# Side-chain substitutions in a minibinder against a bacterial DUF4280 domain-containing protein

Target sequence: MPEFLTTGCMLTCSFGVTPSAFVALELPGKPVIMGMTTATFTEIIPIDNVPPFGMCSSIANPEVASATAAAMGVLTPMPCVPVIAEPWDPPSESVSFEGMPLALVSSTCMCAWGGEIAVDVPAEFVATTET

Starting binder sequence: GKRRSRRMLIAYLLEQLAEYAEEHPDPKVRRMVEELLRRFRRALRIGGEDAEPEVILIINQFFQRALGRPEDAEGAAREAERKLRELERRL

The two are predicted to dock like this:
């Protein structure tokens, strides 16, 4: 079953406390599936594409490291500030938009603080289960 | 491969940065981001693969700050310039 990353897919980060909802960039001619805009594998802009995951518990996050040190080594989460330096991987091998492969629901990317960002609930499943 | 994917991401990020500058209402921020764009392109020409990971990181951090706190876009641009200056010294 080919399932592409779309607006409304619920994302998780392995160091994030809450999921966030992916938002694809709106461009003329971009594929739309069941009313949901698809994403190319390059769509990793924080806030616009990938909203924060609430709080972050990664010690690689400088704010978490600083707060944890101030707490005498007790891990102290801090607000998520997603910083994403990799495209969604693996991208589609067969479907692209303007030469850029689409991202898949099986694709992941990494936050600079070591968090793996993945699709937890594809958008079509969210719409179905919430009715 | 992975090098091609990284270069496609860089091209996309530079395009998004250019659009951000064109659409920004504050002419000071527009000028700052346009200068950043010119300098990012130069750093990539000089440093090639050695510059690519840091350029991606700097642009992503810029968007995180500028889009997360739109009123602080000038601050985001100044911080991006500082990080880029450090990269340029290594090239």
């Amino acid at each position: 079953m080919p399932e592409f990353l779309t607006t409304g897919c619920m994302l998780t980060c392995s160091f994030g406390v809450t999921p966030s909802a992916f938002v694809a960039l709106e461009l003329p001619g971009k594929p739309v599936i069941m009313g949901m805009t698809t994403a190319t594998f390059t769509e990793i802009i924080p806030i616009d594409n990938v909203p924060p995951f609430g709080m972050c518990s990664s010690i690689a996050n400088p704010e978490v490291a600083s707060a944890t040190a101030a707490a005498m080594g007790v891990l102290t989460p801090m607000p998520c500030v997603p910083v994403i330096a990799e495209p969604w991987d693996p991208p589609s091998e067969s479907v692209s938009f303007e030469g850029m492969p689409l991202a898949l629901v099986s694709s992941t990317c990494m936050c600079a603080w070591g968090g793996e960002i993945a699709v937890d609930v594809p958008a079509e499943f969210v719409a179905t289960t919430e009715t | 491969g992975k090098r091609r994917s990284r270069r496609m991401l860089i091209a996309y990020l530079l395009e998004q940065l250019a659009e951000y500058a064109e659409e920004h209402p504050d002419p000071k921020v527009r000028r700052m981001v346009e200068e950043l764009l010119r300098r990012f392109r130069r750093a990539l020409r000089i440093g090639g693969e050695d510059a690519e990971p840091e350029v991606i990181l700097i642009i992503n951090q810029f968007f995180q700050r500028a889009l997360g706190r739109p009123e602080d876009a000038e601050g985001a641009a100044r911080e991006a310039e500082r990080k880029l200056r450090e990269l340029e010294r290594r090239l």

The target is a bacterial DUF4280 domain-containing protein, possibly a single domain of it. The site is built from largely nonpolar loops, chiefly target residues Phe41 to Asp48 and Val81 to Glu86, and the 91-residue binder lays its first and third helices against them. Every structure and binding effect described here is a computational prediction, not a measurement. Each mutant is made from, and compared with, the running best design.

## Gly68→Trp

Under Gly68→Trp, the predicted affinity falls. Gly68, in binder helix 3, only grazes target Ile47, whereas tryptophan lies against Ile47, Pro52, Pro79 and Val81. The added contacts do not explain the loss, although the bulky ring may be hard to accommodate. The starting design remains the running best.

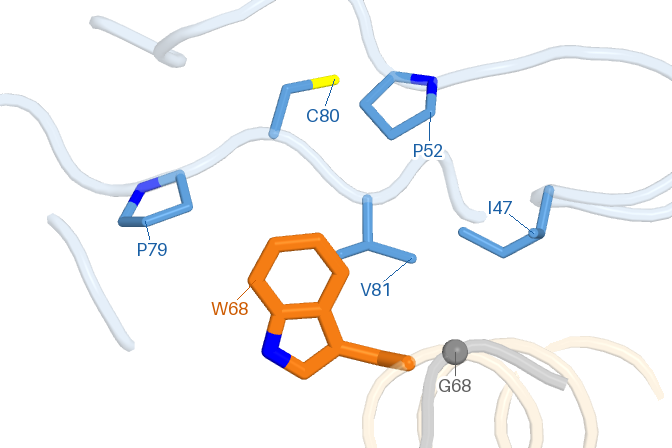
Gly68→Trp near target Ile47, Pro52, Pro79 and Val81, with the old side chain in gray, the new one in orange and target residues in blue. Each close-up shows one of several predicted models, with close polar atoms joined by dashes; the text counts only contacts that most of the models share.

## Asn60→Gln

When introduced into helix 3, Asn60→Gln greatly improves predicted binding. Both amides hydrogen-bond to the backbone of target Ile44 and Ile84, and glutamine actually gives up asparagine's packing against Pro46, Val83 and Ile84. Elsewhere, binder Leu13 gains target Ile45 and binder Gln64 gains Val83, while binder Met8 leaves Met100. The extra methylene may let the amide bridge the two loops with better geometry. This mutant becomes the running best.

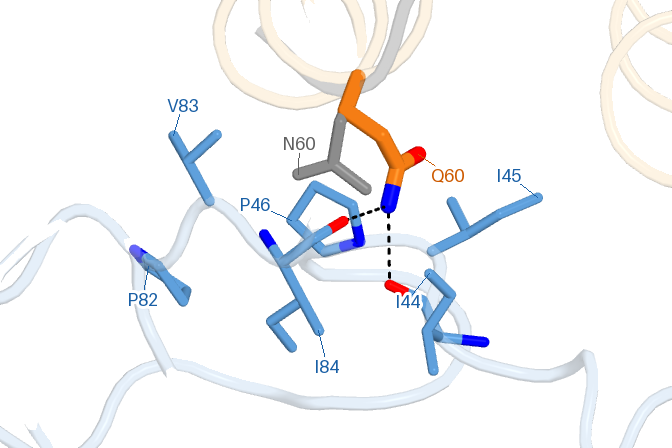
Asn60→Gln with target Ile44 to Pro46 and Pro82 to Ile84.

## Gly68→Trp with Gln60 present

After Gly68→Trp, the binder is predicted to hold the target far more loosely than the running best does. Where glycine skims target Ile47, the ring meets Ile47 and Pro52, but binder Leu13 loses Ile45. This suggests that bulk here disturbs the seating of helix 1. Glycine stays.

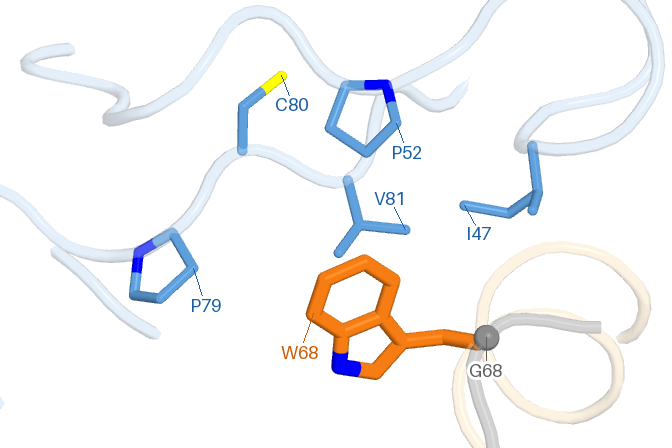
Gly68→Trp beside target Ile47, Pro52 and Pro79 to Val81.

## Met8→Ala

Met8→Ala amounts to a downgrade in predicted binding. Methionine, in helix 1, rests on target Phe41. Alanine still touches Phe41 and also Met100, while binder Leu13 again loses Ile45. A methyl group probably covers the aromatic ring less well than a long nonpolar chain, and methionine is kept.

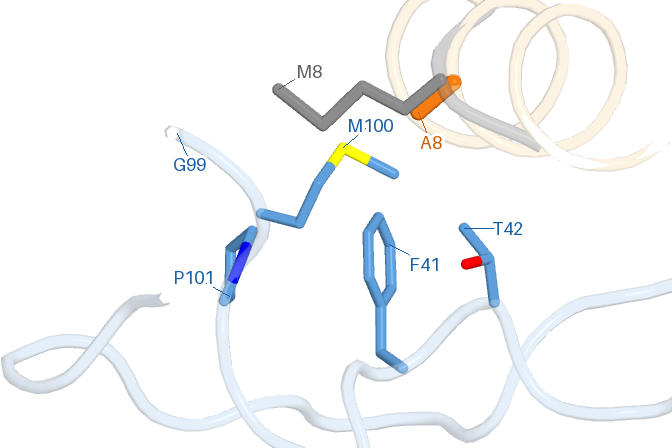
Met8→Ala with target Phe41, Thr42 and Gly99 to Pro101.

## Gln16→Arg and Val55→Ile

What Gln16→Arg and Val55→Ile do together is boost predicted binding. In helix 1, Gln16 touches target Ile45, and arginine extends to Leu25 as well, plausibly using its long aliphatic stem. Position 55, in helix 3, makes no lasting target contact with either side chain. Neither substitution is tested alone, so the gain belongs to the pair, and both enter the running best.

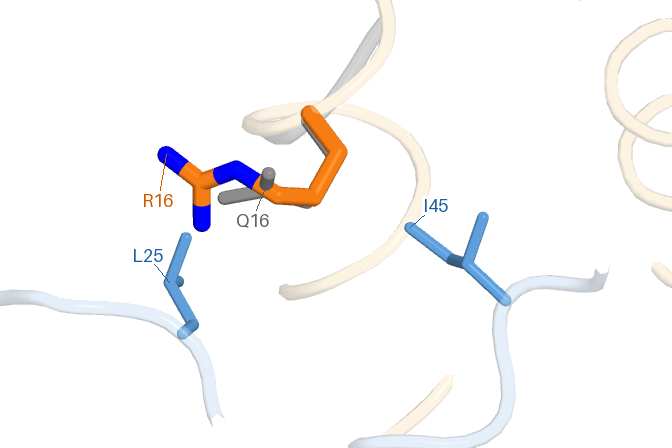
Gln16→Arg with target Leu25 and Ile45.

## Gly68→Trp with Arg16, Ile55 and Gln60 present

Gly68→Trp sharply weakens predicted binding in this background. Tryptophan replaces glycine's glancing contact with target Ile47 by packing against Ile47, Pro52 and Val81. The contacts again offer no clear cause, but losses in three backgrounds suggest that the position does not suit so large a residue. The substitution is discarded.

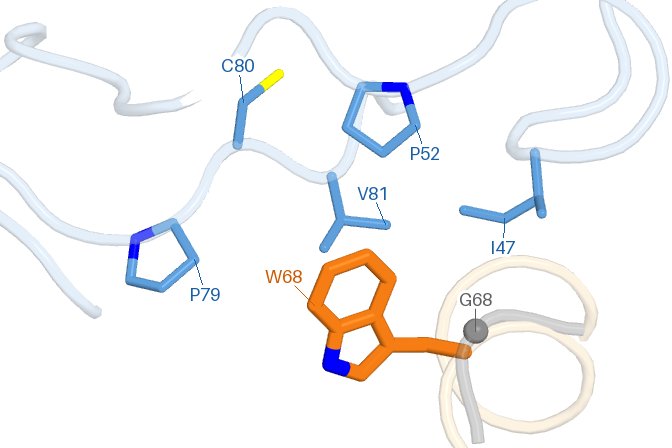
Gly68→Trp among target Ile47, Pro52, Pro79, Cys80 and Val81.

## Ile56→Thr

Under Ile56→Thr, the computed affinity drops steeply. Both residues sit against target Ala85 from helix 3. Binder Leu9 gains target Pro87 and binder Tyr12 gains Leu25, but Tyr12 loses the hydrogen bond it makes to target Asn49 in the running best. Threonine is smaller and more polar, and its hydroxyl is probably a poor partner for the alanine methyl. Isoleucine is retained.

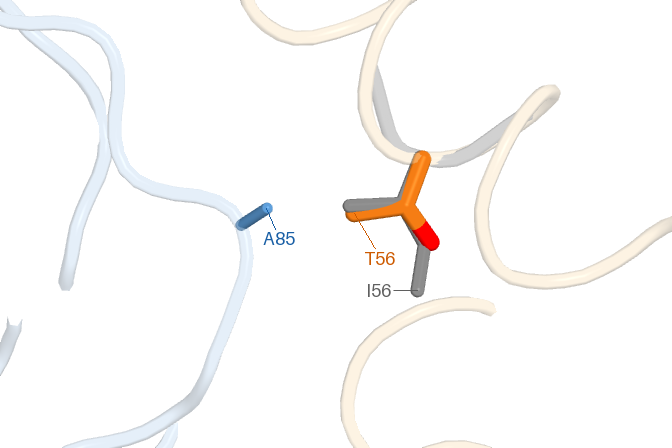
Ile56→Thr beside target Ala85.

## Leu67→Glu

When placed in helix 3, Leu67→Glu severely impairs predicted binding. Leucine lies against target Ile47 and Asp48, whereas the mutant yields no reliable model of the complex. A carboxylate here would presumably sacrifice nonpolar contact with Ile47 and be repelled by Asp48. The running best is unchanged.

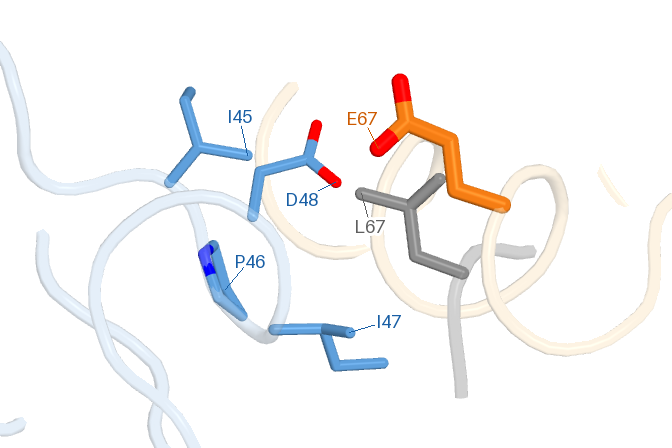
Leu67→Glu with target Ile45, Pro46, Ile47 and Asp48.

## Lys2→Phe and Ser5→Pro

After Lys2→Phe and Ser5→Pro, the modelled grip on the target is looser than that of the running best. Both lie early in helix 1. Lysine just brushes target Glu86, phenylalanine settles on Pro101, and position 5 keeps its contact with Phe41. Binder Arg6 gains a salt bridge to Glu86, and binder Leu9 reaches Pro87. Proline may distort the helix enough to offset these additions, but the two substitutions cannot be judged separately. Neither is kept.

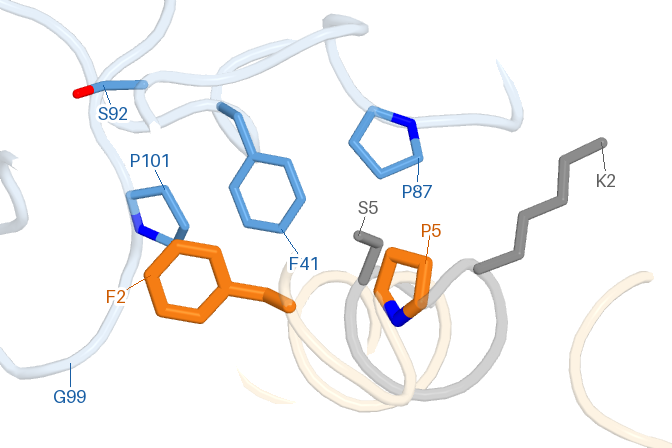
Lys2→Phe and Ser5→Pro, with the old binder laid onto the new pose, near target Phe41, Pro87, Ser92, Gly99 and Pro101.

## Met8→Asp

Met8→Asp represents a large downgrade in predicted binding. Methionine here touches target Phe41 and Pro101. Aspartate keeps only Phe41, and binder Tyr12 loses its hydrogen bond to Asn49. Together with the alanine result, this suggests that the position needs nonpolar reach, with a short, charged group especially ill suited to the aromatic ring. Methionine stays.

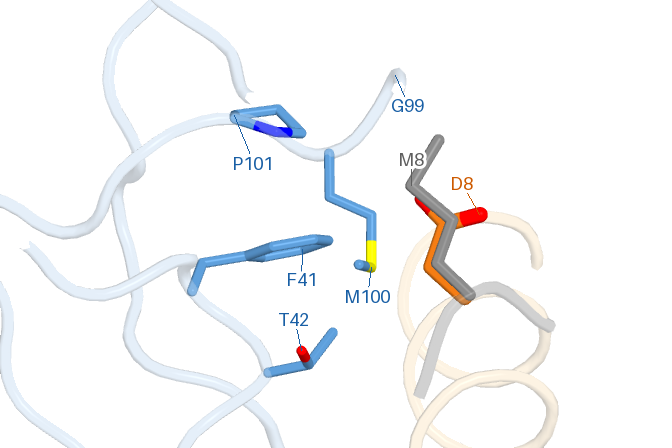
Met8→Asp with target Phe41, Thr42, Gly99, Met100 and Pro101.

## Gln64→Phe

The effect of Gln64→Phe is to strengthen predicted binding. From helix 3, glutamine contacts target Pro46, Val81 and Val83, while phenylalanine contacts Pro46, Ile47, Val81 and Pro82. Binder Leu9 also gains Pro87, and binder Leu57 gains Ala85. An aromatic ring probably matches this patch of prolines and branched side chains better than an amide does. The mutant becomes the running best.

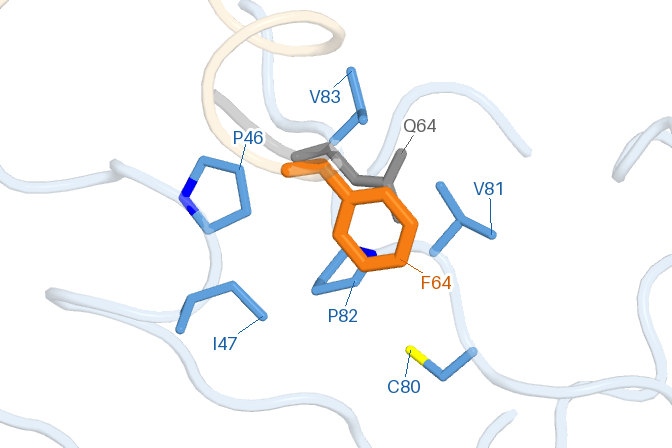
Gln64→Phe with target Pro46, Ile47 and Cys80 to Val83.

## Leu9→Ile

Leu9→Ile weakens predicted binding. Leucine, in helix 1, fits among target Thr42, Ile44, Glu86 and Pro87, and isoleucine keeps all but Glu86. Because the two are isomers, shape is the likely cause, with branching nearer the backbone filling the space less well. Leucine is retained.

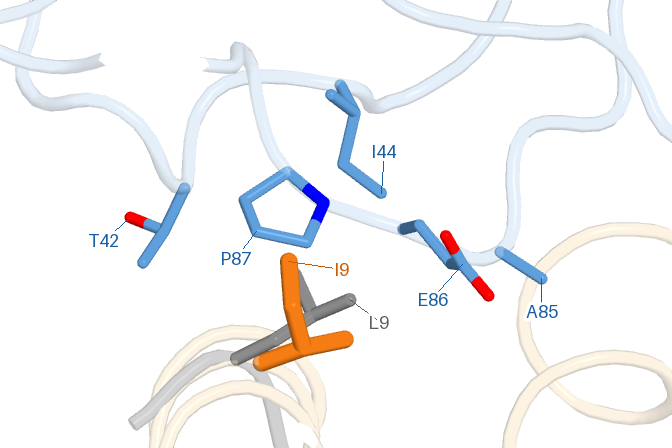
Leu9→Ile with target Thr42, Ile44 and Ala85 to Pro87.

## Leu9→Glu

Under Leu9→Glu, the predicted affinity falls sharply. No dependable binding pose emerges to replace leucine's fit among target Thr42, Ile44, Glu86 and Pro87. Glutamate would presumably bury a charge against Ile44 and near the like charge of Glu86. It is not carried forward.

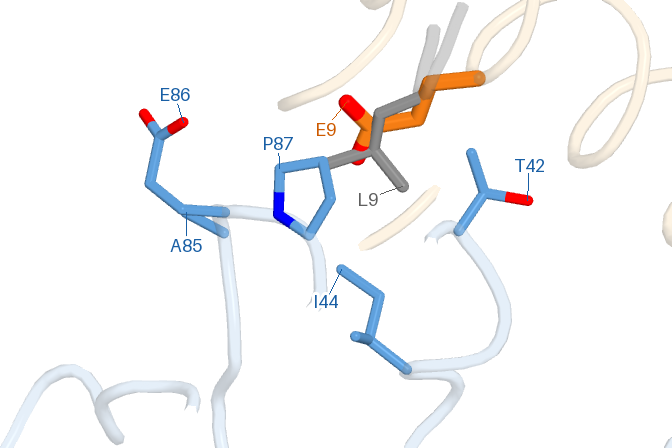
Leu9→Glu near target Thr42, Ile44, Ala85, Glu86 and Pro87.

## Leu57→Ile

When introduced into helix 3, Leu57→Ile has essentially no effect on predicted binding. Both side chains touch target Ala85, so this contact appears less sensitive to branching than those at binder position 9. The running best keeps leucine.

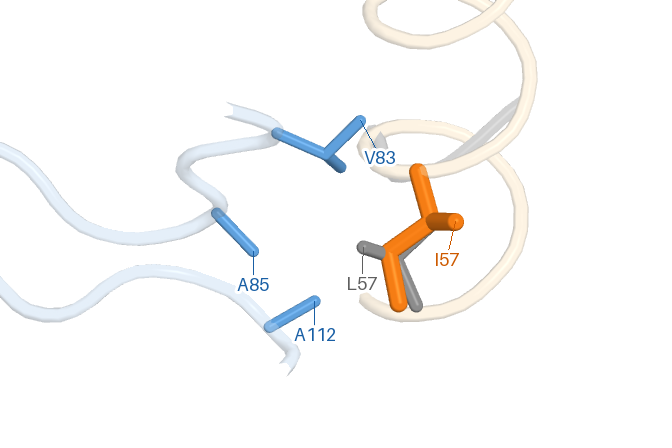
Leu57→Ile with target Val83, Ala85 and Ala112.

## Leu9→Tyr

After Leu9→Tyr, the binder is expected to hold the target much more loosely than the running best does, and the complex cannot be modelled with confidence. The phenolic ring is probably too large for the space that leucine fills between target Thr42, Ile44, Glu86 and Pro87. With the isoleucine and glutamate results, this points to a site selective for size, shape and polarity. Leucine stays.

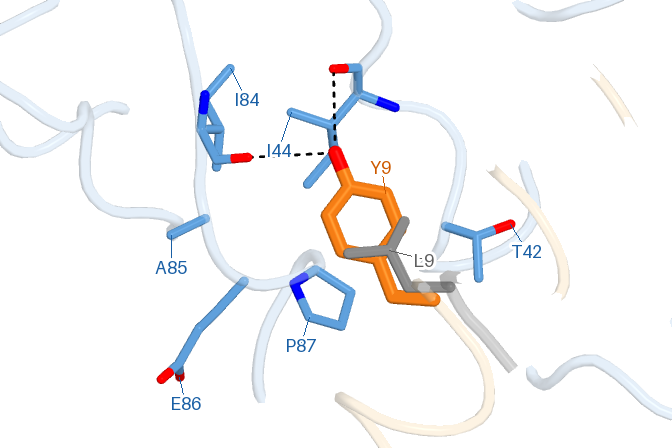
Leu9→Tyr with target Thr42, Ile44 and Ile84 to Pro87.

## Val33→Ile

Val33→Ile is about neutral for predicted binding. The position lies in helix 2, where neither side chain makes sustained contact with the target, so a conservative exchange has little apparent route to the interface. Valine is kept.

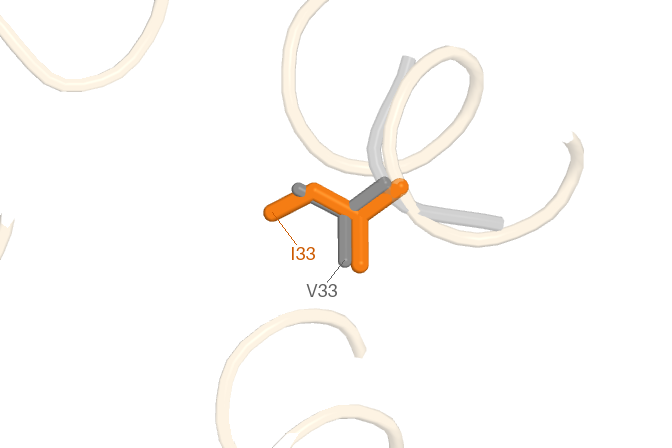
Val33→Ile, with no target residue close enough to be drawn.

## Met8→Gln and Phe64→Met

What Met8→Gln and Phe64→Met do jointly is reduce predicted binding by a wide margin. In helix 1, glutamine preserves methionine's contact with target Phe41, adds Met100 and hydrogen-bonds to the Gly99 backbone. In helix 3, methionine touches the same target residues as phenylalanine: Pro46, Ile47, Val81 and Pro82. The contacts alone do not account for the loss. Polarity beside Phe41, removal of the flat ring, or both may be responsible, and neither substitution is adopted.

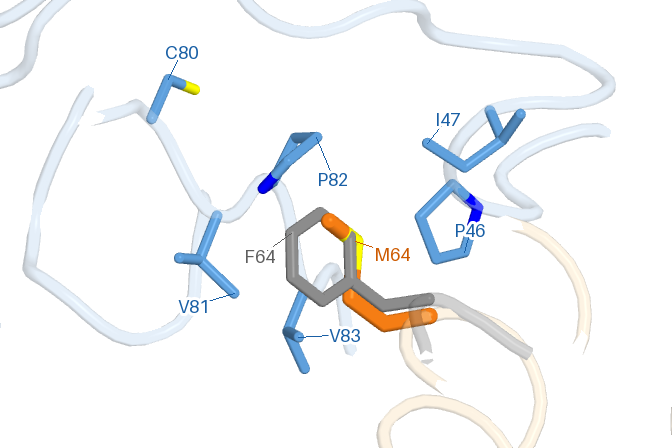
Phe64→Met with target Pro46, Ile47 and Cys80 to Val83.

## The resulting design

The best design overall carries Gln16→Arg, Val55→Ile, Asn60→Gln and Gln64→Phe. It is predicted to bind far better than the starting design, and its interface is modelled with confidence.

Final binder sequence: GKRRSRRMLIAYLLERLAEYAEEHPDPKVRRMVEELLRRFRRALRIGGEDAEPEIILIIQQFFFRALGRPEDAEGAAREAERKLRELERRL

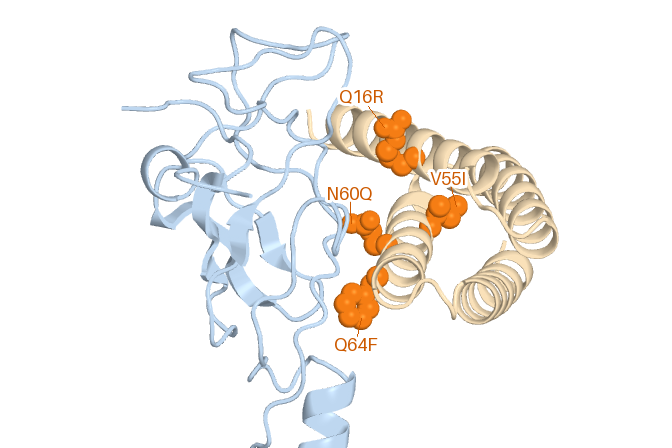
The whole final complex, with the target in pale blue, the binder in pale orange and side chains that differ from the start as orange spheres.

## What the target asks of a binder

The predictions favor a mostly nonpolar face around a well-placed amide. Glutamine is preferred to asparagine at binder position 60, where it bridges the backbone of target Ile44 and Ile84. Along the same helix, the models favor phenylalanine at 64 over the Pro46 and Val81 patch, isoleucine at 56 against Ala85, and leucine at 67 beside Ile47 and Asp48. Position 57 accepts leucine or isoleucine.

In helix 1, the predictions favor methionine at 8 on target Phe41 and leucine at 9 between Ile44 and Pro87. Arg16, reaching target Leu25 and Ile45, is supported only in combination with Ile55. Binder Tyr12, Leu13 and Phe63 also cover target Ile45, although none is varied here.

The predictions argue against acidic residues at binder positions 8, 9 and 67, alanine at 8, isoleucine or tyrosine at 9, threonine at 56 and tryptophan at 68. They also disfavor Phe2 paired with Pro5, and Gln8 paired with Met64. Touching more of this target does not by itself improve predicted binding, which seems to depend more on how well each side chain's shape and polarity match the surface it meets.